# Side-chain replacements in a minibinder against CC_2345

The target is the UPF0262 protein CC_2345.

Target sequence: MSTDARANHRIKSIEIDEESLAAASRDQEQERQVAIFDLLEGNYFEPAEAGDGPYDVRLSLIENRLAFDIASAGHARRHLLSLSPFRGVIKDYFLICDSYYSAIRNSSPQQIEALDMGRRGLHNEGSNLLRERLEGKVKTDLDTARRLFTLICALHWRG

Starting binder sequence: SKSPKIVLILLQLLNAEGYDLTEEISELQNLMESGEITEEKARKIFLRGVRKIREQKEAQEANQ

All structures and binding outcomes described here come from computation, not from experiment.

## Round 1: Phe46Met

Phe46, on binder helix 3, rests against target Gly118 and Leu122. The predicted consequence of Phe46Met is a large improvement in binding, and the variant becomes the parent sequence on which further replacements are made.

Met46 lies against target Met117 instead. On binder helix 1, Ile6 gains target Glu113 and Val7 gains target Met117, while Leu14 loses target Ile96. A flexible chain may fit this spot better than a rigid ring, letting both helices settle around Met117.

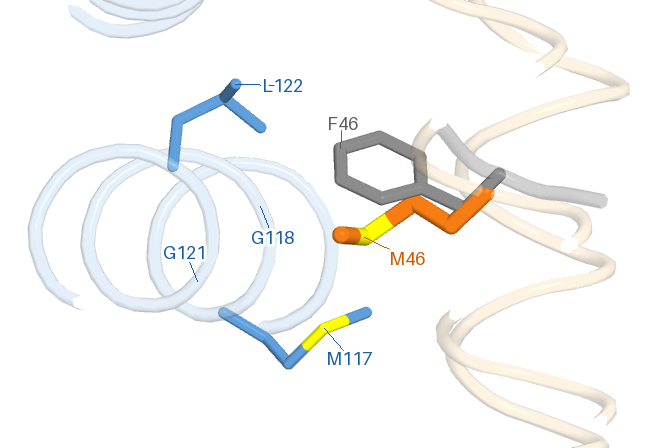
Phe46Met near target Met117, Gly118, Gly121 and Leu122, with the old side chain in gray, the new one in orange and target residues in blue. Here and below, any dashes link polar atoms that lie close in one sampled model; the text goes by what most predictions agree on, which may be fewer bonds.

## Round 2: Leu47Asn

Leu47, on binder helix 3, contacts target Leu122 and Glu125. With Leu47Asn introduced, predicted affinity falls sharply, and the parent sequence is retained.

The variant cannot be placed reliably on the target. A short polar amide is probably a poor substitute for the hydrocarbon that covers target Leu122.

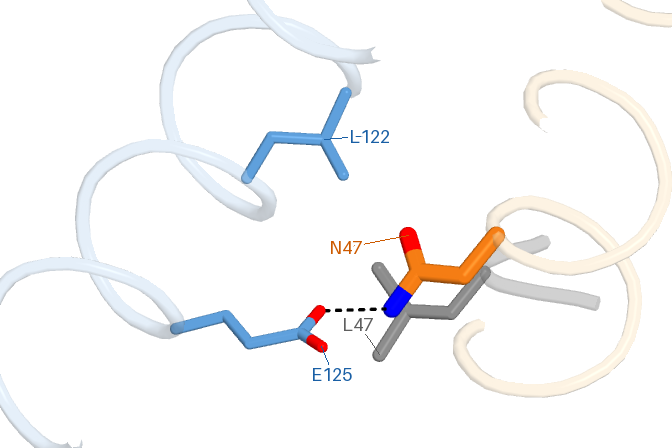
Leu47Asn with target Leu122 and Glu125.

## Round 3: Val7Ser

Val7, on binder helix 1, touches target Met117. In the predictions, Val7Ser looks like a large step backward, so valine stays.

No dependable binding geometry emerges. A small hydroxyl side chain removes nonpolar bulk that may support either the interface or the packing of the binder's own helices.

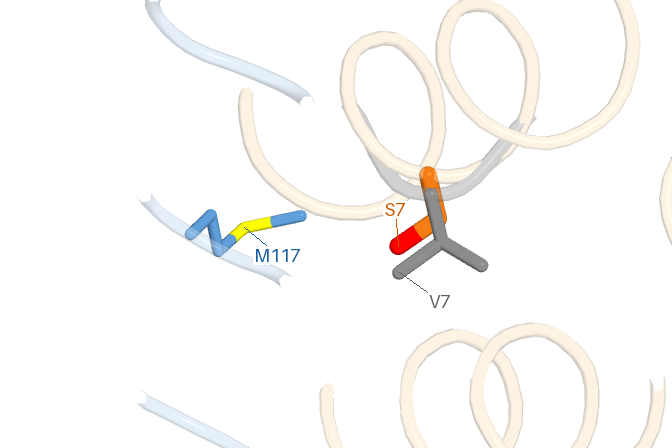
Val7Ser beside target Met117.

## Round 4: Leu13Val

Leu13, on binder helix 1, lies against target Gln111 and Leu115. Against the target, the Leu13Val variant is predicted to perform better than the parent sequence, and it is carried forward.

Val13 keeps both partners. Binder Leu14 regains target Ile96 and binder Glu17 hydrogen-bonds to target Ser99, although binder Ile6 loses target Glu113. A shorter side chain that is still nonpolar may let this end of the helix sit closer.

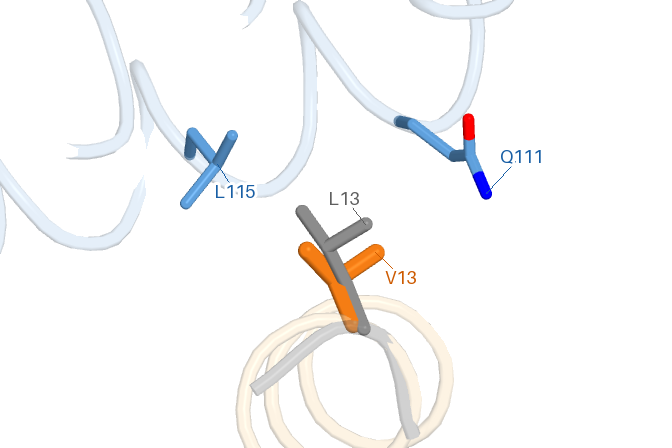
Leu13Val with target Gln111 and Leu115.

## Round 5: Leu14Trp

Leu14, on binder helix 1, meets target Ile96. Relative to the parent sequence, modelled binding deteriorates greatly with Leu14Trp, which is not kept.

The binder shifts, and Trp14 contacts target Leu115 instead. Binder Lys2 and Ile6 gain target Glu113, and binder Ser3 gains target Met117. However, Ile6 leaves Met117, and binder Ile9 loses target Gln111 and Ala114. The bulky indole probably pushes helix 1 out of its seat.

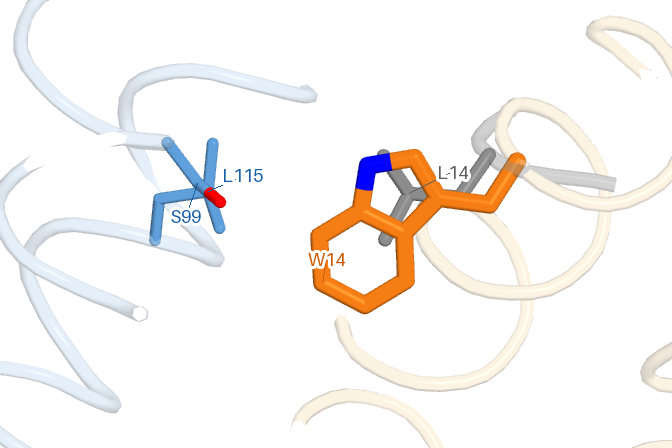
Leu14Trp with target Ser99 and Leu115, the parent binder superimposed on the variant's pose.

## Round 6: Met46Trp

Binder Met46 sits against target Met117. For Met46Trp, the computed result is much weaker binding, and methionine remains.

The complex has no well-defined arrangement. Both aromatic residues at this position fare far worse than methionine, which suggests that the space beside target Met117 and Gly118 suits a slender, flexible chain.

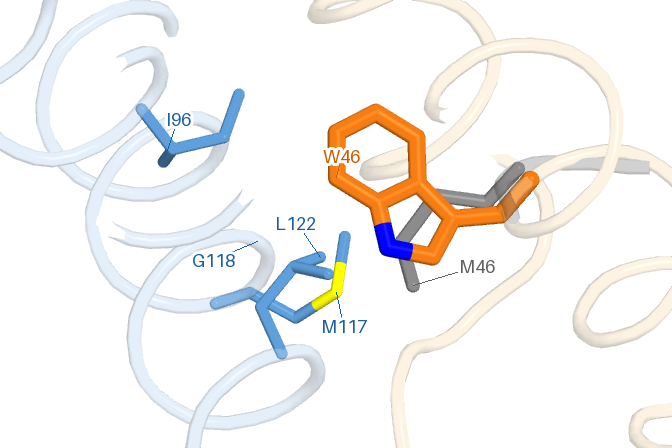
Met46Trp overlaid on the parent's pose, with target Ile96, Met117, Gly118 and Leu122.

## Round 7: Leu47His

In the current parent sequence, binder Leu47 touches target Leu122. With Leu47His in place, expected affinity drops steeply, so leucine is kept.

The variant's position on the target is uncertain. Histidine and asparagine differ in size and shape but are both polar, so the likely requirement is a nonpolar partner for Leu122.

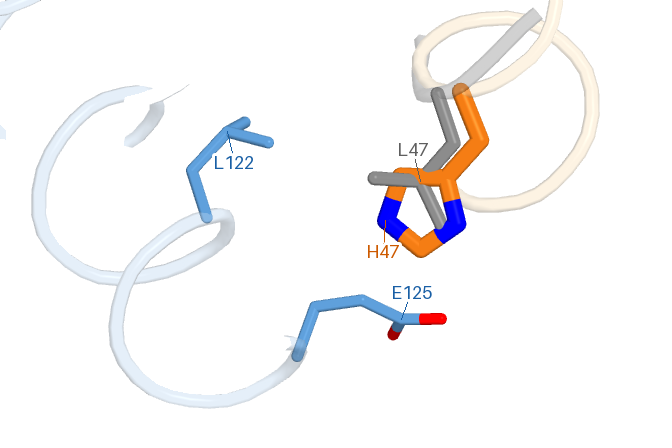
Leu47His overlaid on the parent's pose, with target Leu122 and Glu125.

## Round 8: Leu14Lys

Binder Leu14 makes a hydrophobic contact with target Ile96. The Leu14Lys variant looks like a major setback for predicted binding and is set aside.

The binder adopts a different pose, in which Lys14 forms a salt bridge with target Asp38 but lies near the like charge of target Arg147. A charge is presumably hard to bury against Ile96, and a salt bridge made elsewhere need not compensate for the original fit.

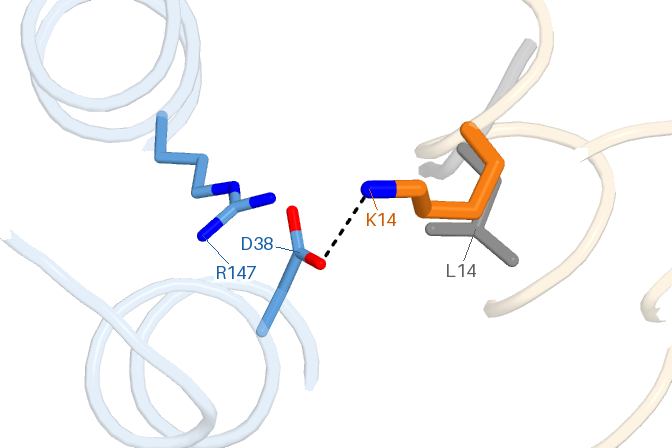
Leu14Lys with target Asp38 and Arg147, the parent binder superimposed on the variant's pose.

## Round 9: Arg51Glu

Arg51, on binder helix 3, only grazes target Asp92. The Arg51Glu variant is computed to perform far worse against the target than the parent sequence, which stands.

No reliable complex is obtained. Losing so marginal a contact hardly explains the result. More plausibly, the new carboxylate repels Asp92, the salt-bridge partner of binder Arg54.

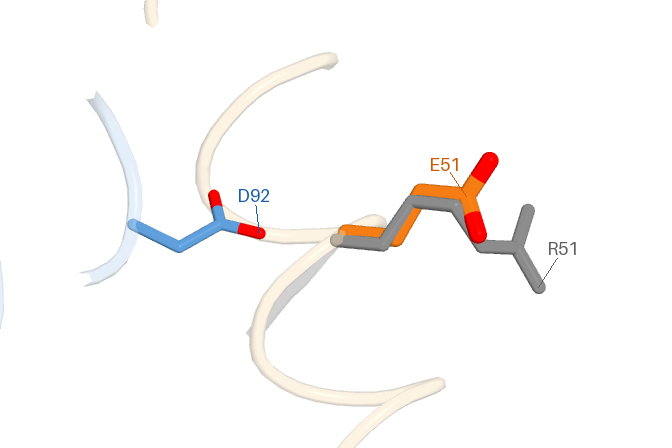
Arg51Glu overlaid on the parent's pose, with target Asp92.

## Round 10: Glu17Arg/Glu58Arg

Glu17, on binder helix 1, hydrogen-bonds to target Ser99, while Glu58, on binder helix 3, forms salt bridges with target Arg87 and Lys91. Compared with the parent sequence, predicted binding deteriorates severely for Glu17Arg/Glu58Arg, and both glutamates stay.

The variant lacks a credible docked position. Arg58 would face positive charges, and Arg17 may forfeit the hydrogen bond, but the two effects cannot be separated.

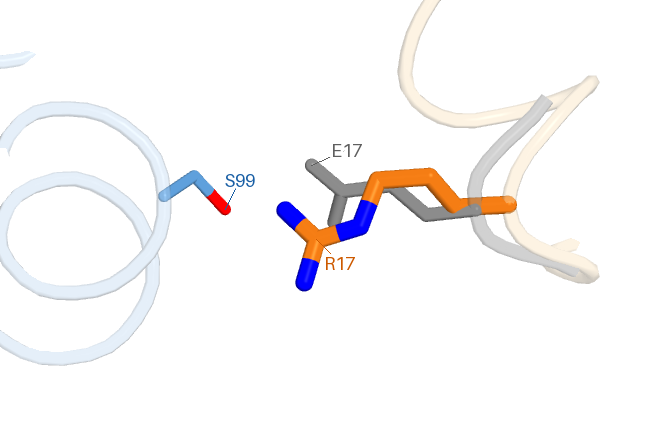
Glu17Arg overlaid on the parent's pose, with target Ser99.

## Round 11: Leu10Phe/Val50Arg

Leu10, on binder helix 1, contacts target Ala114, Leu115 and Met117. Val50, on binder helix 3, contacts target Asp92 and Ile96. The modelled effect of Leu10Phe/Val50Arg is much poorer binding, and neither replacement is adopted.

No trustworthy pose results. Both replacements add bulk at the center of the interface, and one adds charge, so crowding or charge burial could be responsible. Neither is tested alone.

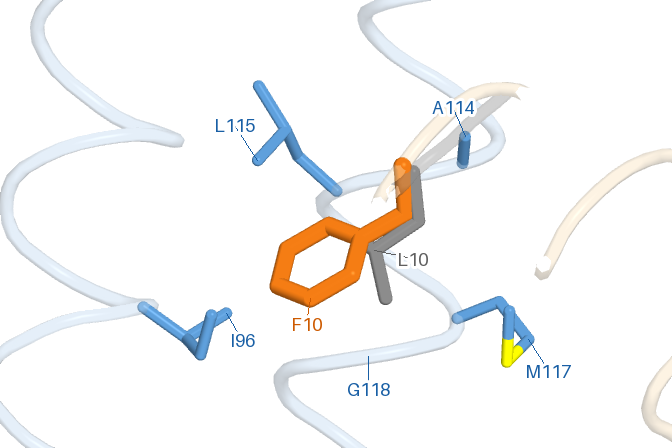
Leu10Phe overlaid on the parent's pose, with target Ile96, Ala114, Leu115, Met117 and Gly118.

## Round 12: Val7Phe

Binder Val7 rests on target Met117. With Val7Phe introduced, predicted affinity holds about steady, and the parent sequence keeps valine.

Phe7 maintains that contact, and binder Ile6 picks up target Glu113. Taken with the serine result, this suggests that nonpolar character matters more here than exact size.

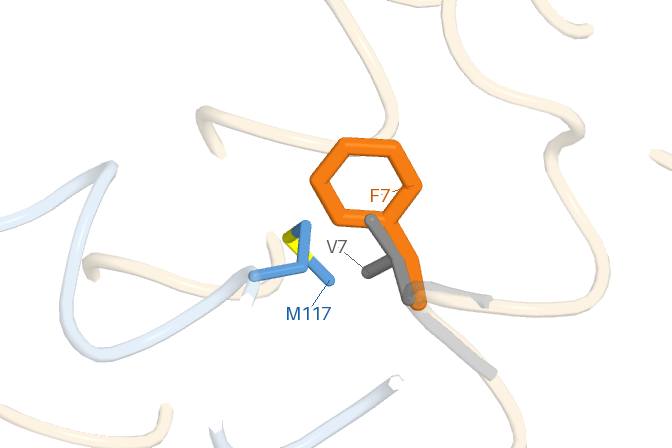
Val7Phe beside target Met117.

## Round 13: Val13Gln

Binder Val13 touches target Gln111 and Leu115. As modelled, Val13Gln looks like a large loss, so it is not carried forward.

The binding mode is unresolved. Glutamine is longer than valine and more polar than either valine or leucine, and it probably suits the surface of Leu115 poorly.

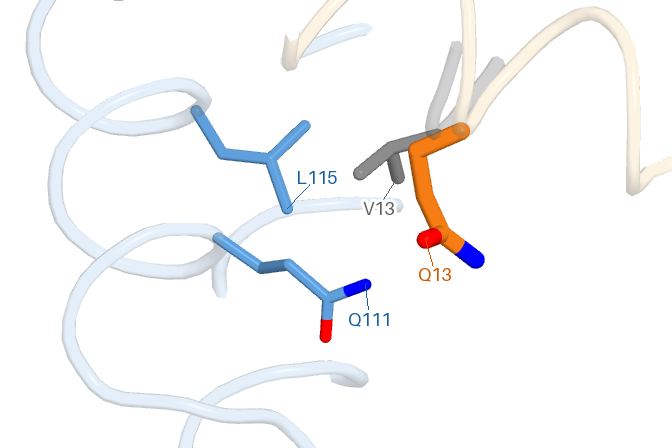
Val13Gln overlaid on the parent's pose, with target Gln111 and Leu115.

## Round 14: Ile6Leu

Ile6, on binder helix 1, lies against target Ala114 and Met117. The Ile6Leu variant is expected to bind the target better than the parent sequence, and it takes over as parent.

Leu6 keeps both contacts and adds target Glu113, which also forms a salt bridge with binder Lys2. Moving the branch away from the backbone may improve the fit, and leucine's greater helix propensity could help.

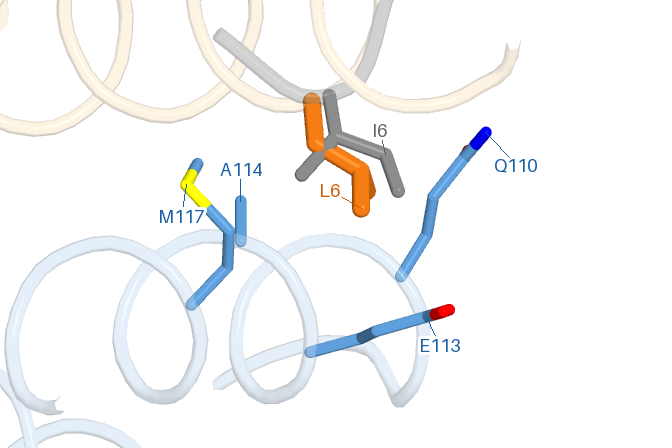
Ile6Leu with target Gln110, Glu113, Ala114 and Met117.

## Round 15: Ser3Tyr/Ile53Ala

Ser3, on binder helix 1, has no consistent target partner, whereas Ile53, on binder helix 3, contacts target Leu95. Relative to the parent sequence, predicted binding improves with Ser3Tyr/Ile53Ala, and both replacements are kept.

Tyr3 lies against target Met117, while Ala53 only brushes Leu95. Binder Leu10 gains target Ile96 and binder Leu14 gains Leu95. Binder Val7 loses Met117, and binder Arg54 loses target Gly88. The ring may extend the interface and the alanine may allow a closer approach, but neither can be credited alone.

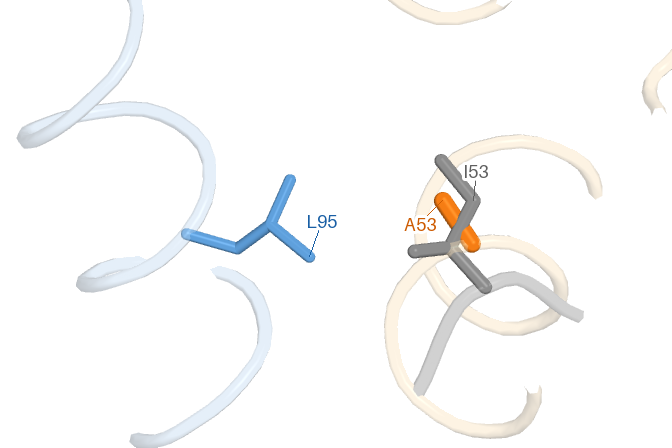
Ile53Ala beside target Leu95.

## Round 16: Arg51Asn

Binder Arg51 remains in marginal contact with target Asp92. The computed consequence of Arg51Asn is essentially unchanged binding, and arginine is retained.

Asn51 likewise just skims Asp92. The positive charge therefore seems dispensable, which points to the added negative charge as the likely problem in Arg51Glu.

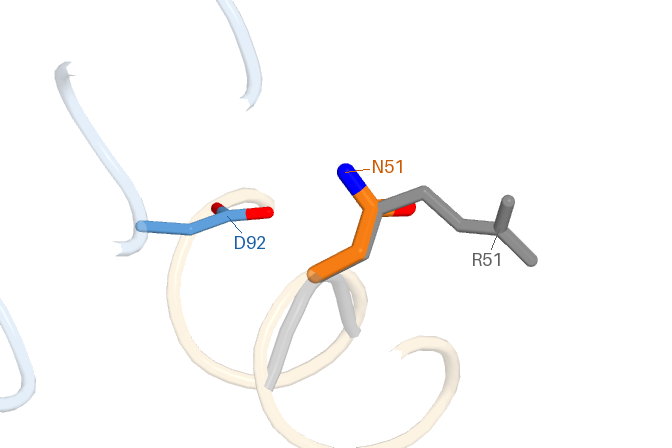
Arg51Asn beside target Asp92.

## Final design: Ser3Tyr/Ile6Leu/Leu13Val/Phe46Met/Ile53Ala

The best design in the series is the round 15 variant. It is predicted to bind far better than the starting sequence, and its interface is modelled with confidence.

Final binder sequence: SKYPKLVLILLQVLNAEGYDLTEEISELQNLMESGEITEEKARKIMLRGVRKAREQKEAQEANQ

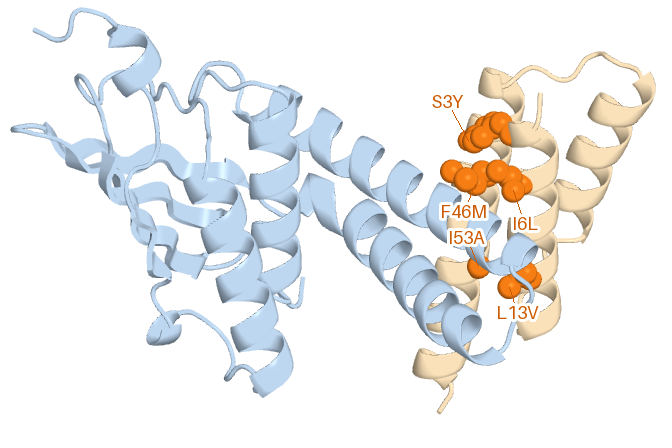
The whole final complex, with the target in pale blue, the binder in pale orange and side chains that differ from the start as orange spheres.

## What the target favors

The predictions favor an aliphatic center spread over two binder helices. On helix 1, Leu6, Ile9, Leu10, Val13 and Leu14 cover target Leu95, Ile96 and the helical face from Gln110 to Met117. On helix 3, Met46, Leu47 and Val50 meet target Met117, Leu122 and Ile96, respectively. Shape matters as well: the binder ranks higher with leucine than isoleucine at 6, valine than leucine at 13, and methionine than either aromatic tried at 46. Position 7 accepts valine or phenylalanine, and Tyr3 and Ala53 are supported only as a pair.

Around this center, the favored design keeps complementary polar contacts. Binder Lys2, Arg43, Arg54 and Glu58 pair with target Glu113, Glu125, Asp92 and Lys91, respectively, and binder Glu17 hydrogen-bonds to target Ser99, although none of these is tested alone.

The predictions argue against polar side chains at binder positions 7, 13 and 47, a large ring or positive charge at 14, aromatics at 46 and a negative charge at 51. They also disfavor reversing the charges at 17 and 58 together, and combining phenylalanine at 10 with arginine at 50.